Target, elongation factor 1-beta: MGNVAVTFKIMPESPDTNLDQIRNDISKKIEIKDYAIEPLAFGLKALRILVVVPDKSIENIENDIKAVNGISEVEVESSTLI

Starting binder, a 123-residue nanobody: QVQLQESGGGLVQAGDSLRLSCAASGRTIGDLRFGWFRQAPGKEREFVAASNTVTIYRDSVKGRFTISRNNAKNTVYLQMNSLKPEDTAVYYCVAGDKNDLLSAADPDKWDYWGQGTQVTVSS

The two are predicted to dock like this:
């Protein structure tokens, strides 16, 4: 039974979207082990989060994240069996 | 530049405990993330533990191994309890300039590596 360390890269709908609120809303669904805000361009920022979850549940977790208001796109940036 | 030197490895029996030390020089470790990887013969380097303000462990060592630091001594530790033959490997201390644990399980995402210390666990 293996867990994976997954880094999600989360794109907000606009530069005005509150990434701290998005992070808080995600944290209601899953424990965020660590995070960073990545500046992109023209005021746009991405939220990157680390979670540790069972390998089987990655798709379900990704869908739960996508359901949070204010998110335009969710990408699995890395996934490593730990 | 940060230089890392591991010590404390050796030959032990299954069930024993062992404490690895990693002395850092060049910079204080207080601003760095740090971790441990290991490599058994013929295998890829594998993640063991990483820490900053939070800590993550490889599942197979969780509950048995504890990563810690002593900032005054500029030293990182790995306490290894209930050792098993499958823990046999060269253990590497690692450190990174970025303070978050994003992608910390990827060996290519670490800036500084020690030379390694051998841990051998016999049946």

The site lay mostly on the β-strands of the target. It comprised Ala5 and Thr7, the stretch from Lys33 to Ala36, Arg48 to Leu50, Val52 and Thr80, with the loop residue Ile82 at the end of the chain. The nanobody approached it chiefly through CDR2 and CDR3. Residues are numbered sequentially along each chain, not by an antibody convention.

All structures and effects on binding were computed from a model's assessment of the interface, and none was measured. Each mutant was compared with the parent, the best design up to that point.

The first substitution, L102A, shortened a CDR3 leucine that packed against target residues Thr7, Tyr35, Ala36, Arg48, Ile49 and Leu50. Its predicted effect on binding was strongly unfavorable, and no reliable complex emerged. A methyl group probably could not fill the space that leucine had occupied among these residues.

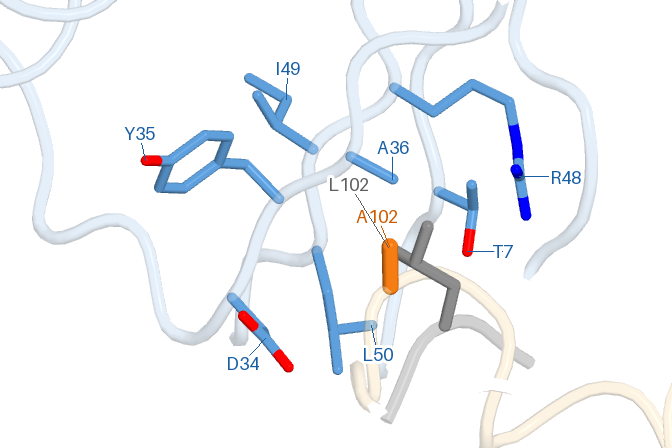
L102A beside target Thr7, Tyr35, Arg48 and Leu50, with the old side chain in gray, the new one in orange and target residues in blue. Each close-up shows one of several predicted models, with close polar atoms joined by dashes; the description keeps to bonds found in a majority of the models.

I56F enlarged a CDR2 residue that only grazed the target's Leu50 and Val52. When it was introduced into the parent, predicted binding was greatly weakened, and the nanobody had no well-defined position. The rigid ring may have fitted poorly where the branched isoleucine had lain.

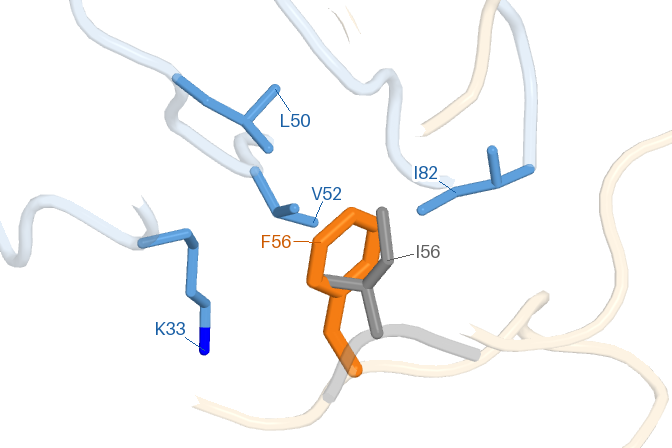
I56F with target Lys33, Leu50, Val52 and Ile82.

Y57W exchanged the next CDR2 residue, which had marginal contact with target Ile82, for a larger aromatic. The binder bearing it was predicted to engage the target about as tightly as the parent. Tryptophan remained peripheral, while binder Ile56 gained packing on Leu50 and binder Val54 lost it on Asp34. The substitution was not kept.

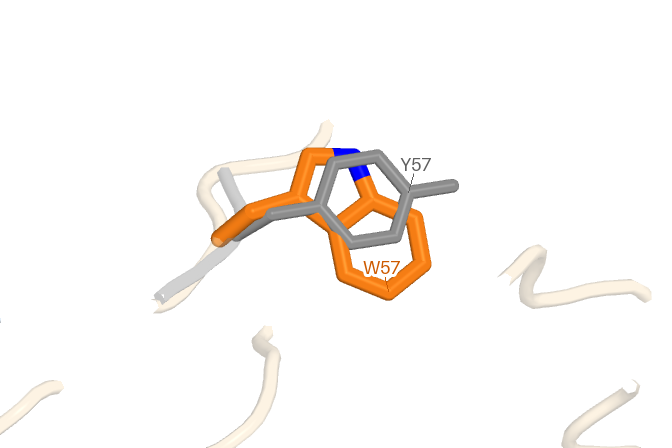
Y57W, with no target residue near enough to be drawn.

L102D placed a carboxylate at the CDR3 position that packed between the target's Thr7, Tyr35 and Leu50. According to the prediction, this mutant bound far worse than the parent, with no dependable binding mode. Aspartate is branched like leucine, but the cost of stripping water from its charge probably outweighed any attraction to target Arg48.

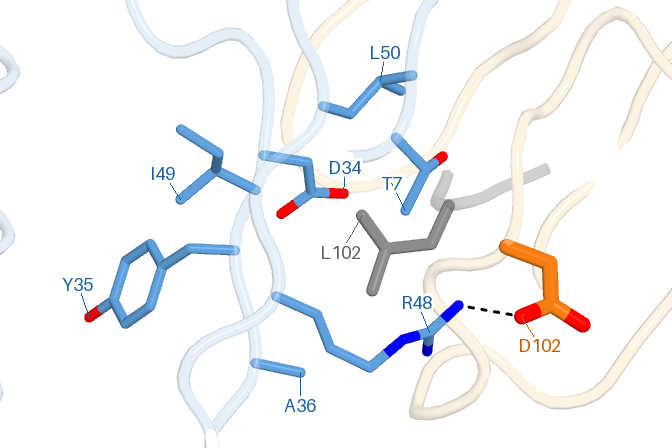
L102D with target Thr7, Asp34, Tyr35, Arg48 and Leu50.

Y57I replaced the tyrosine that brushed target Ile82 with an aliphatic residue. The computed effect on binding was favorable, and the mutant became the parent. Ile57 was just as peripheral, and binder Ile56 now packed on Leu50. The same contact had appeared with Y57W to no benefit, so it did not by itself explain the gain.

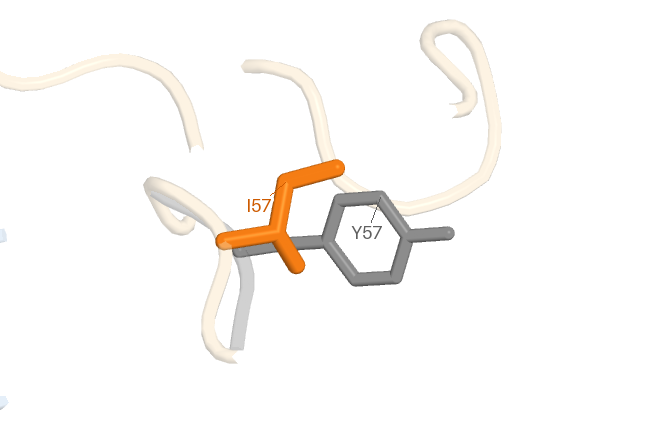
Y57I, shown without target residues because none lies close enough.

L102F put an aromatic ring in place of the leucine lodged against target Tyr35, Arg48 and Leu50. With this substitution, predicted binding fell sharply, and the complex could not be modelled with confidence. Taken with the alanine and aspartate mutants, the result suggested that the site selected for size and shape as well as hydrophobicity.

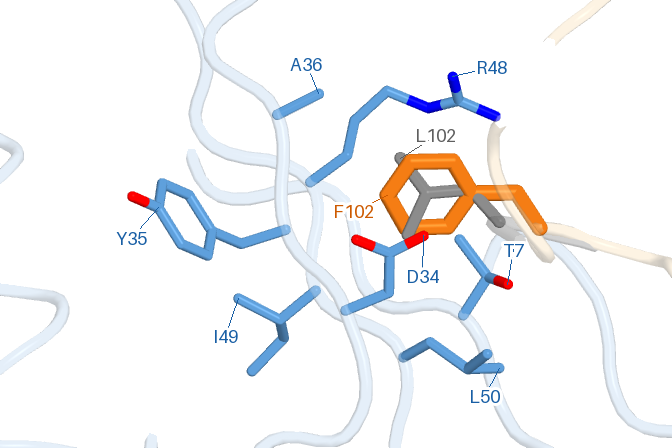
L102F with target Thr7, Tyr35, Ala36, Arg48, Ile49 and Leu50.

A105V added two methyl groups to a CDR3 alanine that rested on target Thr80. The mutant was expected to bind about as tightly as the parent and was set aside. Valine also reached Ala5 and Ile82, and the backbone of binder Leu102 gained a hydrogen bond to Thr7. However, binder Ser103 lost its hydrogen bonds to Thr7 and Ser78, so gains and losses may have cancelled.

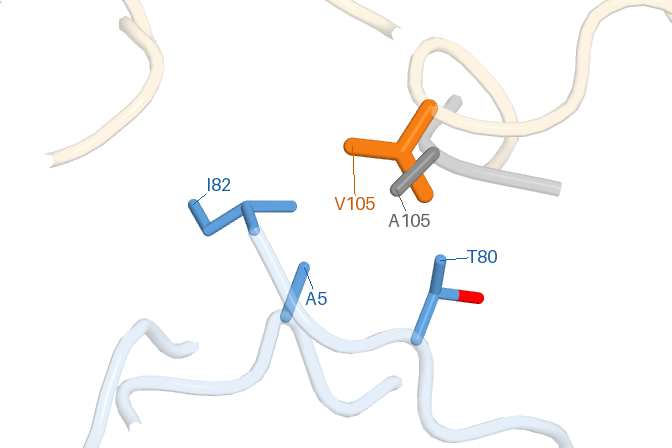
A105V with target Ala5, Thr80 and Ile82.

D106N removed the charge from a CDR3 residue that scarcely met target Thr80. In the prediction, this mutant bound essentially no differently from the parent, which was retained. Asparagine made the same faint contact, suggesting that the charge mattered little at this edge of the interface.

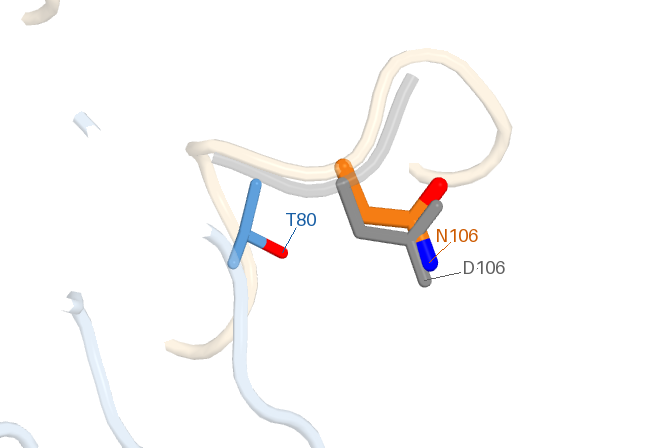
D106N next to target Thr80.

A105Y introduced a large phenolic side chain where alanine lay against target Thr80. Its predicted effect was favorable, and it was carried forward alongside Y57I. Tyrosine packed on Ala5, Leu50, Val52 and Ile82, a nonpolar patch that alanine had been too short to cover.

The surrounding contacts shifted as well. Binder Asp59 formed a salt bridge with target Lys33, while binder Lys62 and Asp100 came near the like charges of Lys33 and Asp34, respectively. The binder lost the packing of Phe47 on Ile82 and of Ile56 on Leu50, along with the hydrogen bond from Asn52 to Asp34. The covered patch and the salt bridge apparently outweighed these costs.

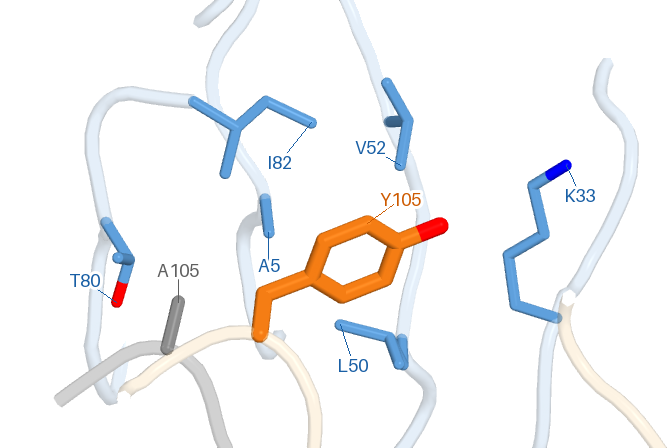
A105Y with target Ala5, Lys33, Leu50, Val52, Thr80 and Ile82.

L101N made polar a CDR3 residue that packed on target Asp34 and hydrogen-bonded to it through the backbone. When it was introduced, predicted binding was weakened. Asparagine kept both interactions, and binder Asp100 no longer lay close to Asp34, so the contacts offered no clear cause. Leucine may have supplied better nonpolar packing or supported the shape of the loop.

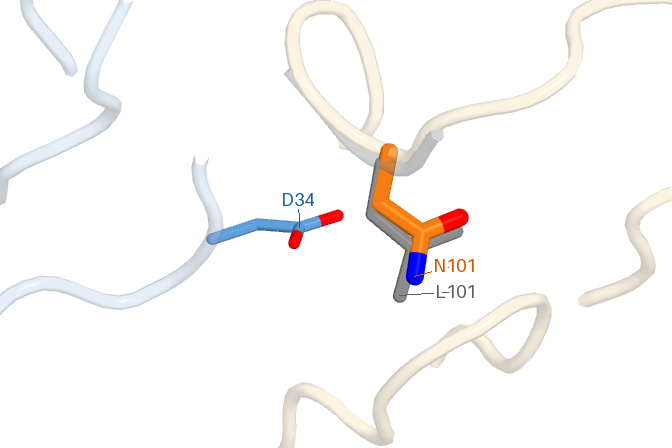
L101N beside target Asp34.

Y105F removed only the hydroxyl from the tyrosine covering target Ala5, Leu50, Val52 and Ile82. The resulting binder was predicted to engage the target far less tightly than the parent. Phenylalanine touched Thr80 instead of Val52, and binder Asp59 traded its salt bridge with Lys33 for a hydrogen bond to Asn3. The hydroxyl seemed to help seat the ring, although no hydrogen bond from it was identified.

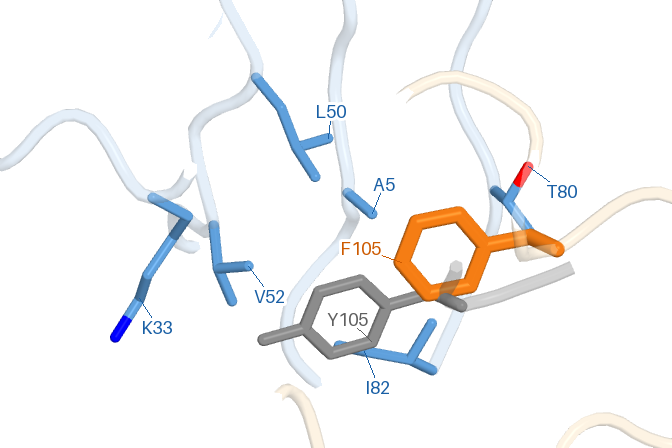
Y105F with target Ala5, Lys33, Leu50, Val52, Thr80 and Ile82.

N52R placed a positive charge at a CDR2 position that by now had no persistent contact with the target. According to the prediction, the mutant bound better, and it became the parent, retaining Y57I and A105Y. Arginine made no stable contact either, but binder Asp100 was no longer close to target Asp34. Easing of electrostatic repulsion was a possible reason, though an uncertain one, since the same pair had also separated in L101N.

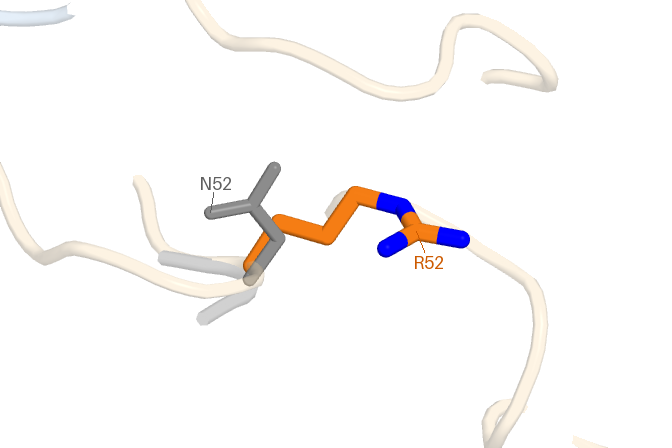
N52R, with no target residue within drawing range.

Y105M substituted a flexible chain for the ring spanning target Ala5, Leu50, Val52 and Ile82. The computed effect was markedly unfavorable. Methionine packed on Ala5, Leu50 and Thr80 but missed Val52 and Ile82. Binder Ile56 moved from Lys33 to Leu50, Asp59 left Lys33 for Asn3, and Phe47 returned to Ile82. The interface appeared to have slipped back toward its arrangement before tyrosine was introduced.

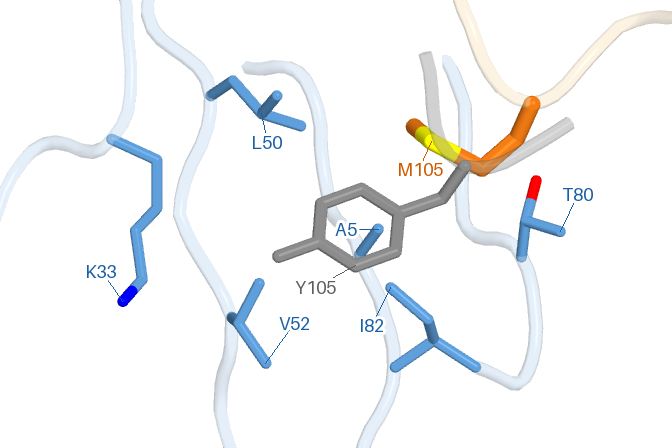
Y105M with target Ala5, Lys33, Leu50, Val52, Thr80 and Ile82.

D100S neutralized a CDR3 aspartate that lightly touched target Asp34 and Ala36. With serine in its place, predicted binding was weakened. Only the faint contact with Asp34 remained, a change too small to explain the result. Removing an acid near another acid might have been expected to help, so Asp100 perhaps served to organize its own loop.

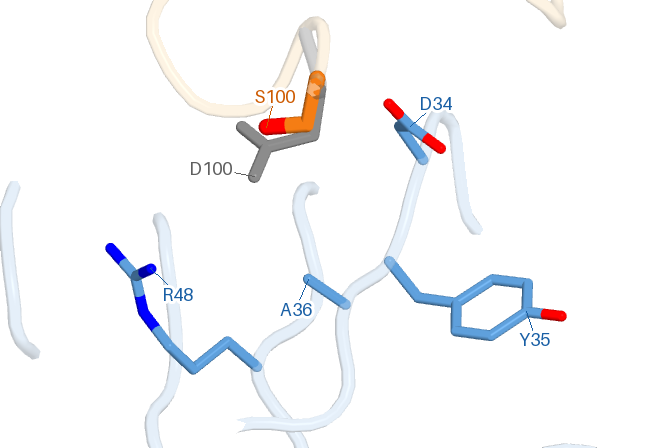
D100S with target Asp34, Tyr35, Ala36 and Arg48.

Y105E brought a negative charge to the position facing target Ala5, Leu50, Val52 and Ile82. The binder bearing it was expected to engage the target far less tightly, and no credible docked structure was obtained. These nonpolar side chains probably offered nothing to compensate for desolvating a carboxylate.

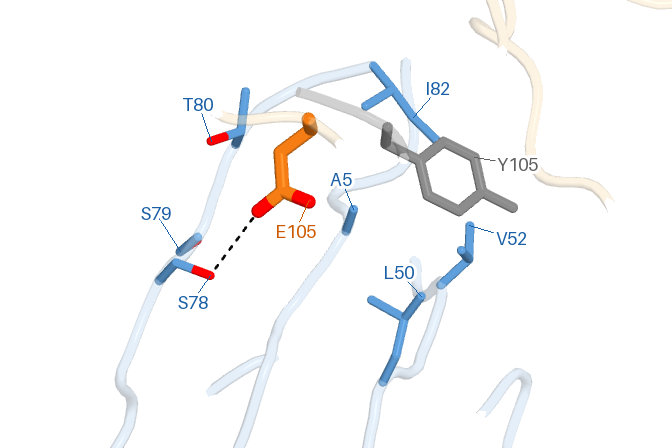
Y105E with target Ala5, Leu50, Val52, Thr80 and Ile82.

L101R installed a basic residue where leucine packed on, and made a backbone hydrogen bond to, target Asp34. By the prediction, this mutant bound far worse than the parent, and its placement was unresolved. A nearby opposite charge was evidently insufficient. As with asparagine, the loss of a compact nonpolar side chain beside binder Leu102 may have disturbed the loop.

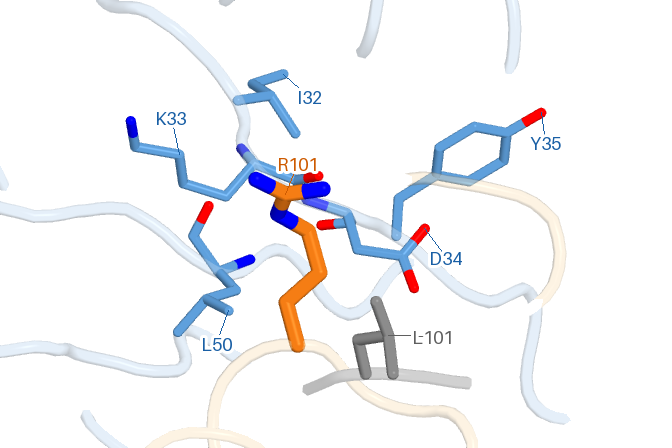
L101R laid onto the parent's pose, with target Lys33, Asp34, Tyr35 and Leu50.

Y105V put a short, branched residue in place of the tyrosine on target Ala5, Leu50, Val52 and Ile82. The predicted effect was strongly unfavorable. Valine touched Ala5, Thr80 and Ile82, as it had earlier, but reached neither Leu50 nor Val52. Binder Ile56 and Asp59 released Lys33, and Leu101 lost its packing on Asp34. A residue that had matched alanine thus seemed too short to stand in for tyrosine.

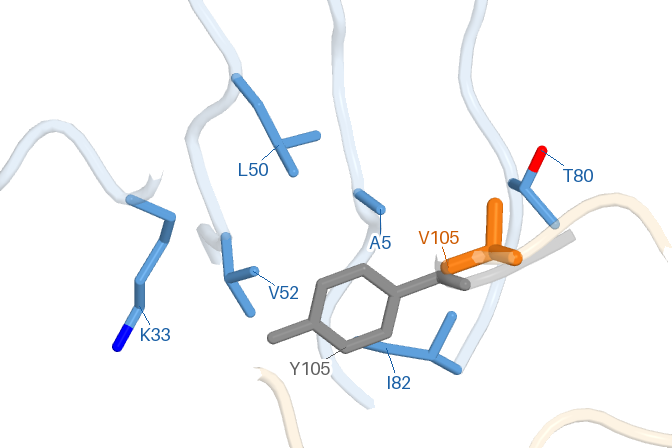
Y105V with target Ala5, Lys33, Leu50, Val52, Thr80 and Ile82.

V54R lengthened and charged a CDR2 residue that packed on target Asp34. When it was introduced, predicted binding was left essentially unchanged, and the parent was kept. Arginine packed on Asp34 and Tyr35, forming a salt bridge with the former and a hydrogen bond with the latter. These gains may only have repaid the cost of desolvating and immobilizing a long side chain.

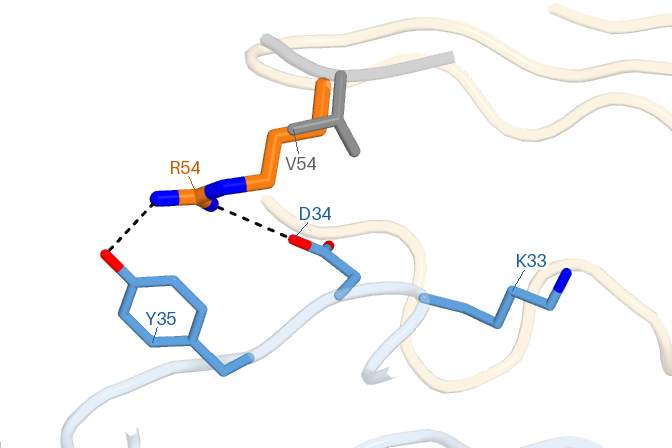
V54R with target Lys33, Asp34 and Tyr35.

Y105L offered an aliphatic alternative to the ring lying on target Ala5, Leu50, Val52 and Ile82. The mutant was predicted to bind far less tightly than the parent. Leucine contacted Ala5, Thr80 and Ile82, while the binder again lost its Ile56 and Asp59 contacts with Lys33 and the packing of Leu101 on Asp34. Of the residues tried here, only tyrosine reached Val52 and was accompanied by the Lys33 salt bridge, suggesting that it set the position of the wider interface.

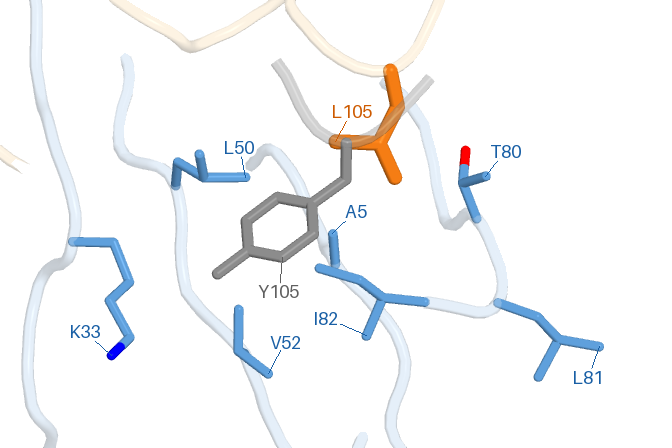
Y105L with target Ala5, Lys33, Leu50, Val52, Thr80 and Ile82.

The best design overall was N52R/Y57I/A105Y, which had a confidently modelled interface and was predicted to bind far better than the starting nanobody.

Final sequence: QVQLQESGGGLVQAGDSLRLSCAASGRTIGDLRFGWFRQAPGKEREFVAASRTVTIIRDSVKGRFTISRNNAKNTVYLQMNSLKPEDTAVYYCVAGDKNDLLSAYDPDKWDYWGQGTQVTVSS

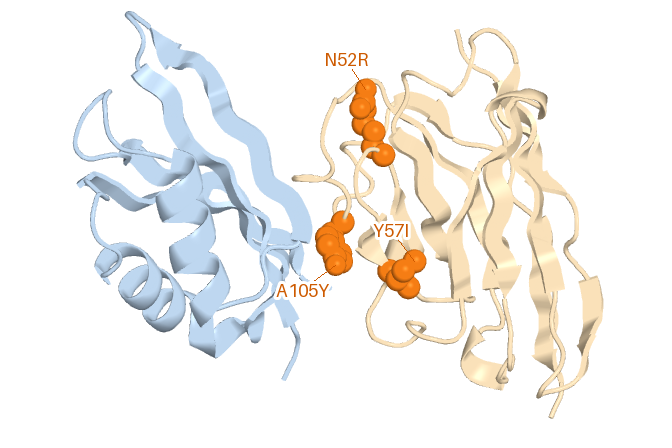
The final complex, with the target in pale blue, the binder in pale orange and the side chains that differ from the start as orange spheres.

For this target, the predictions favored two anchors in CDR3. One was leucine at binder position 102, fitted against target Asp34, Tyr35, Arg48, Ile49 and Leu50, with a backbone hydrogen bond to Thr7. The other was tyrosine at 105, spread across Ala5, Leu50, Val52 and Ile82. In support, binder Leu101 and Val54 lay on Asp34, while Ile56 packed on Lys33 and Asp59 paired with its charge. Ile57, Arg52 and Asp100 were also preferred, for reasons that direct contacts did not reveal.

The predictions disfavored an acid at either anchor, a smaller or aromatic residue at 102, and every replacement tried for Tyr105, even phenylalanine. They also argued against phenylalanine at 56, polar or basic residues at 101, and serine at 100. Added contacts alone, even the salt bridge from position 54, did not ensure better predicted binding.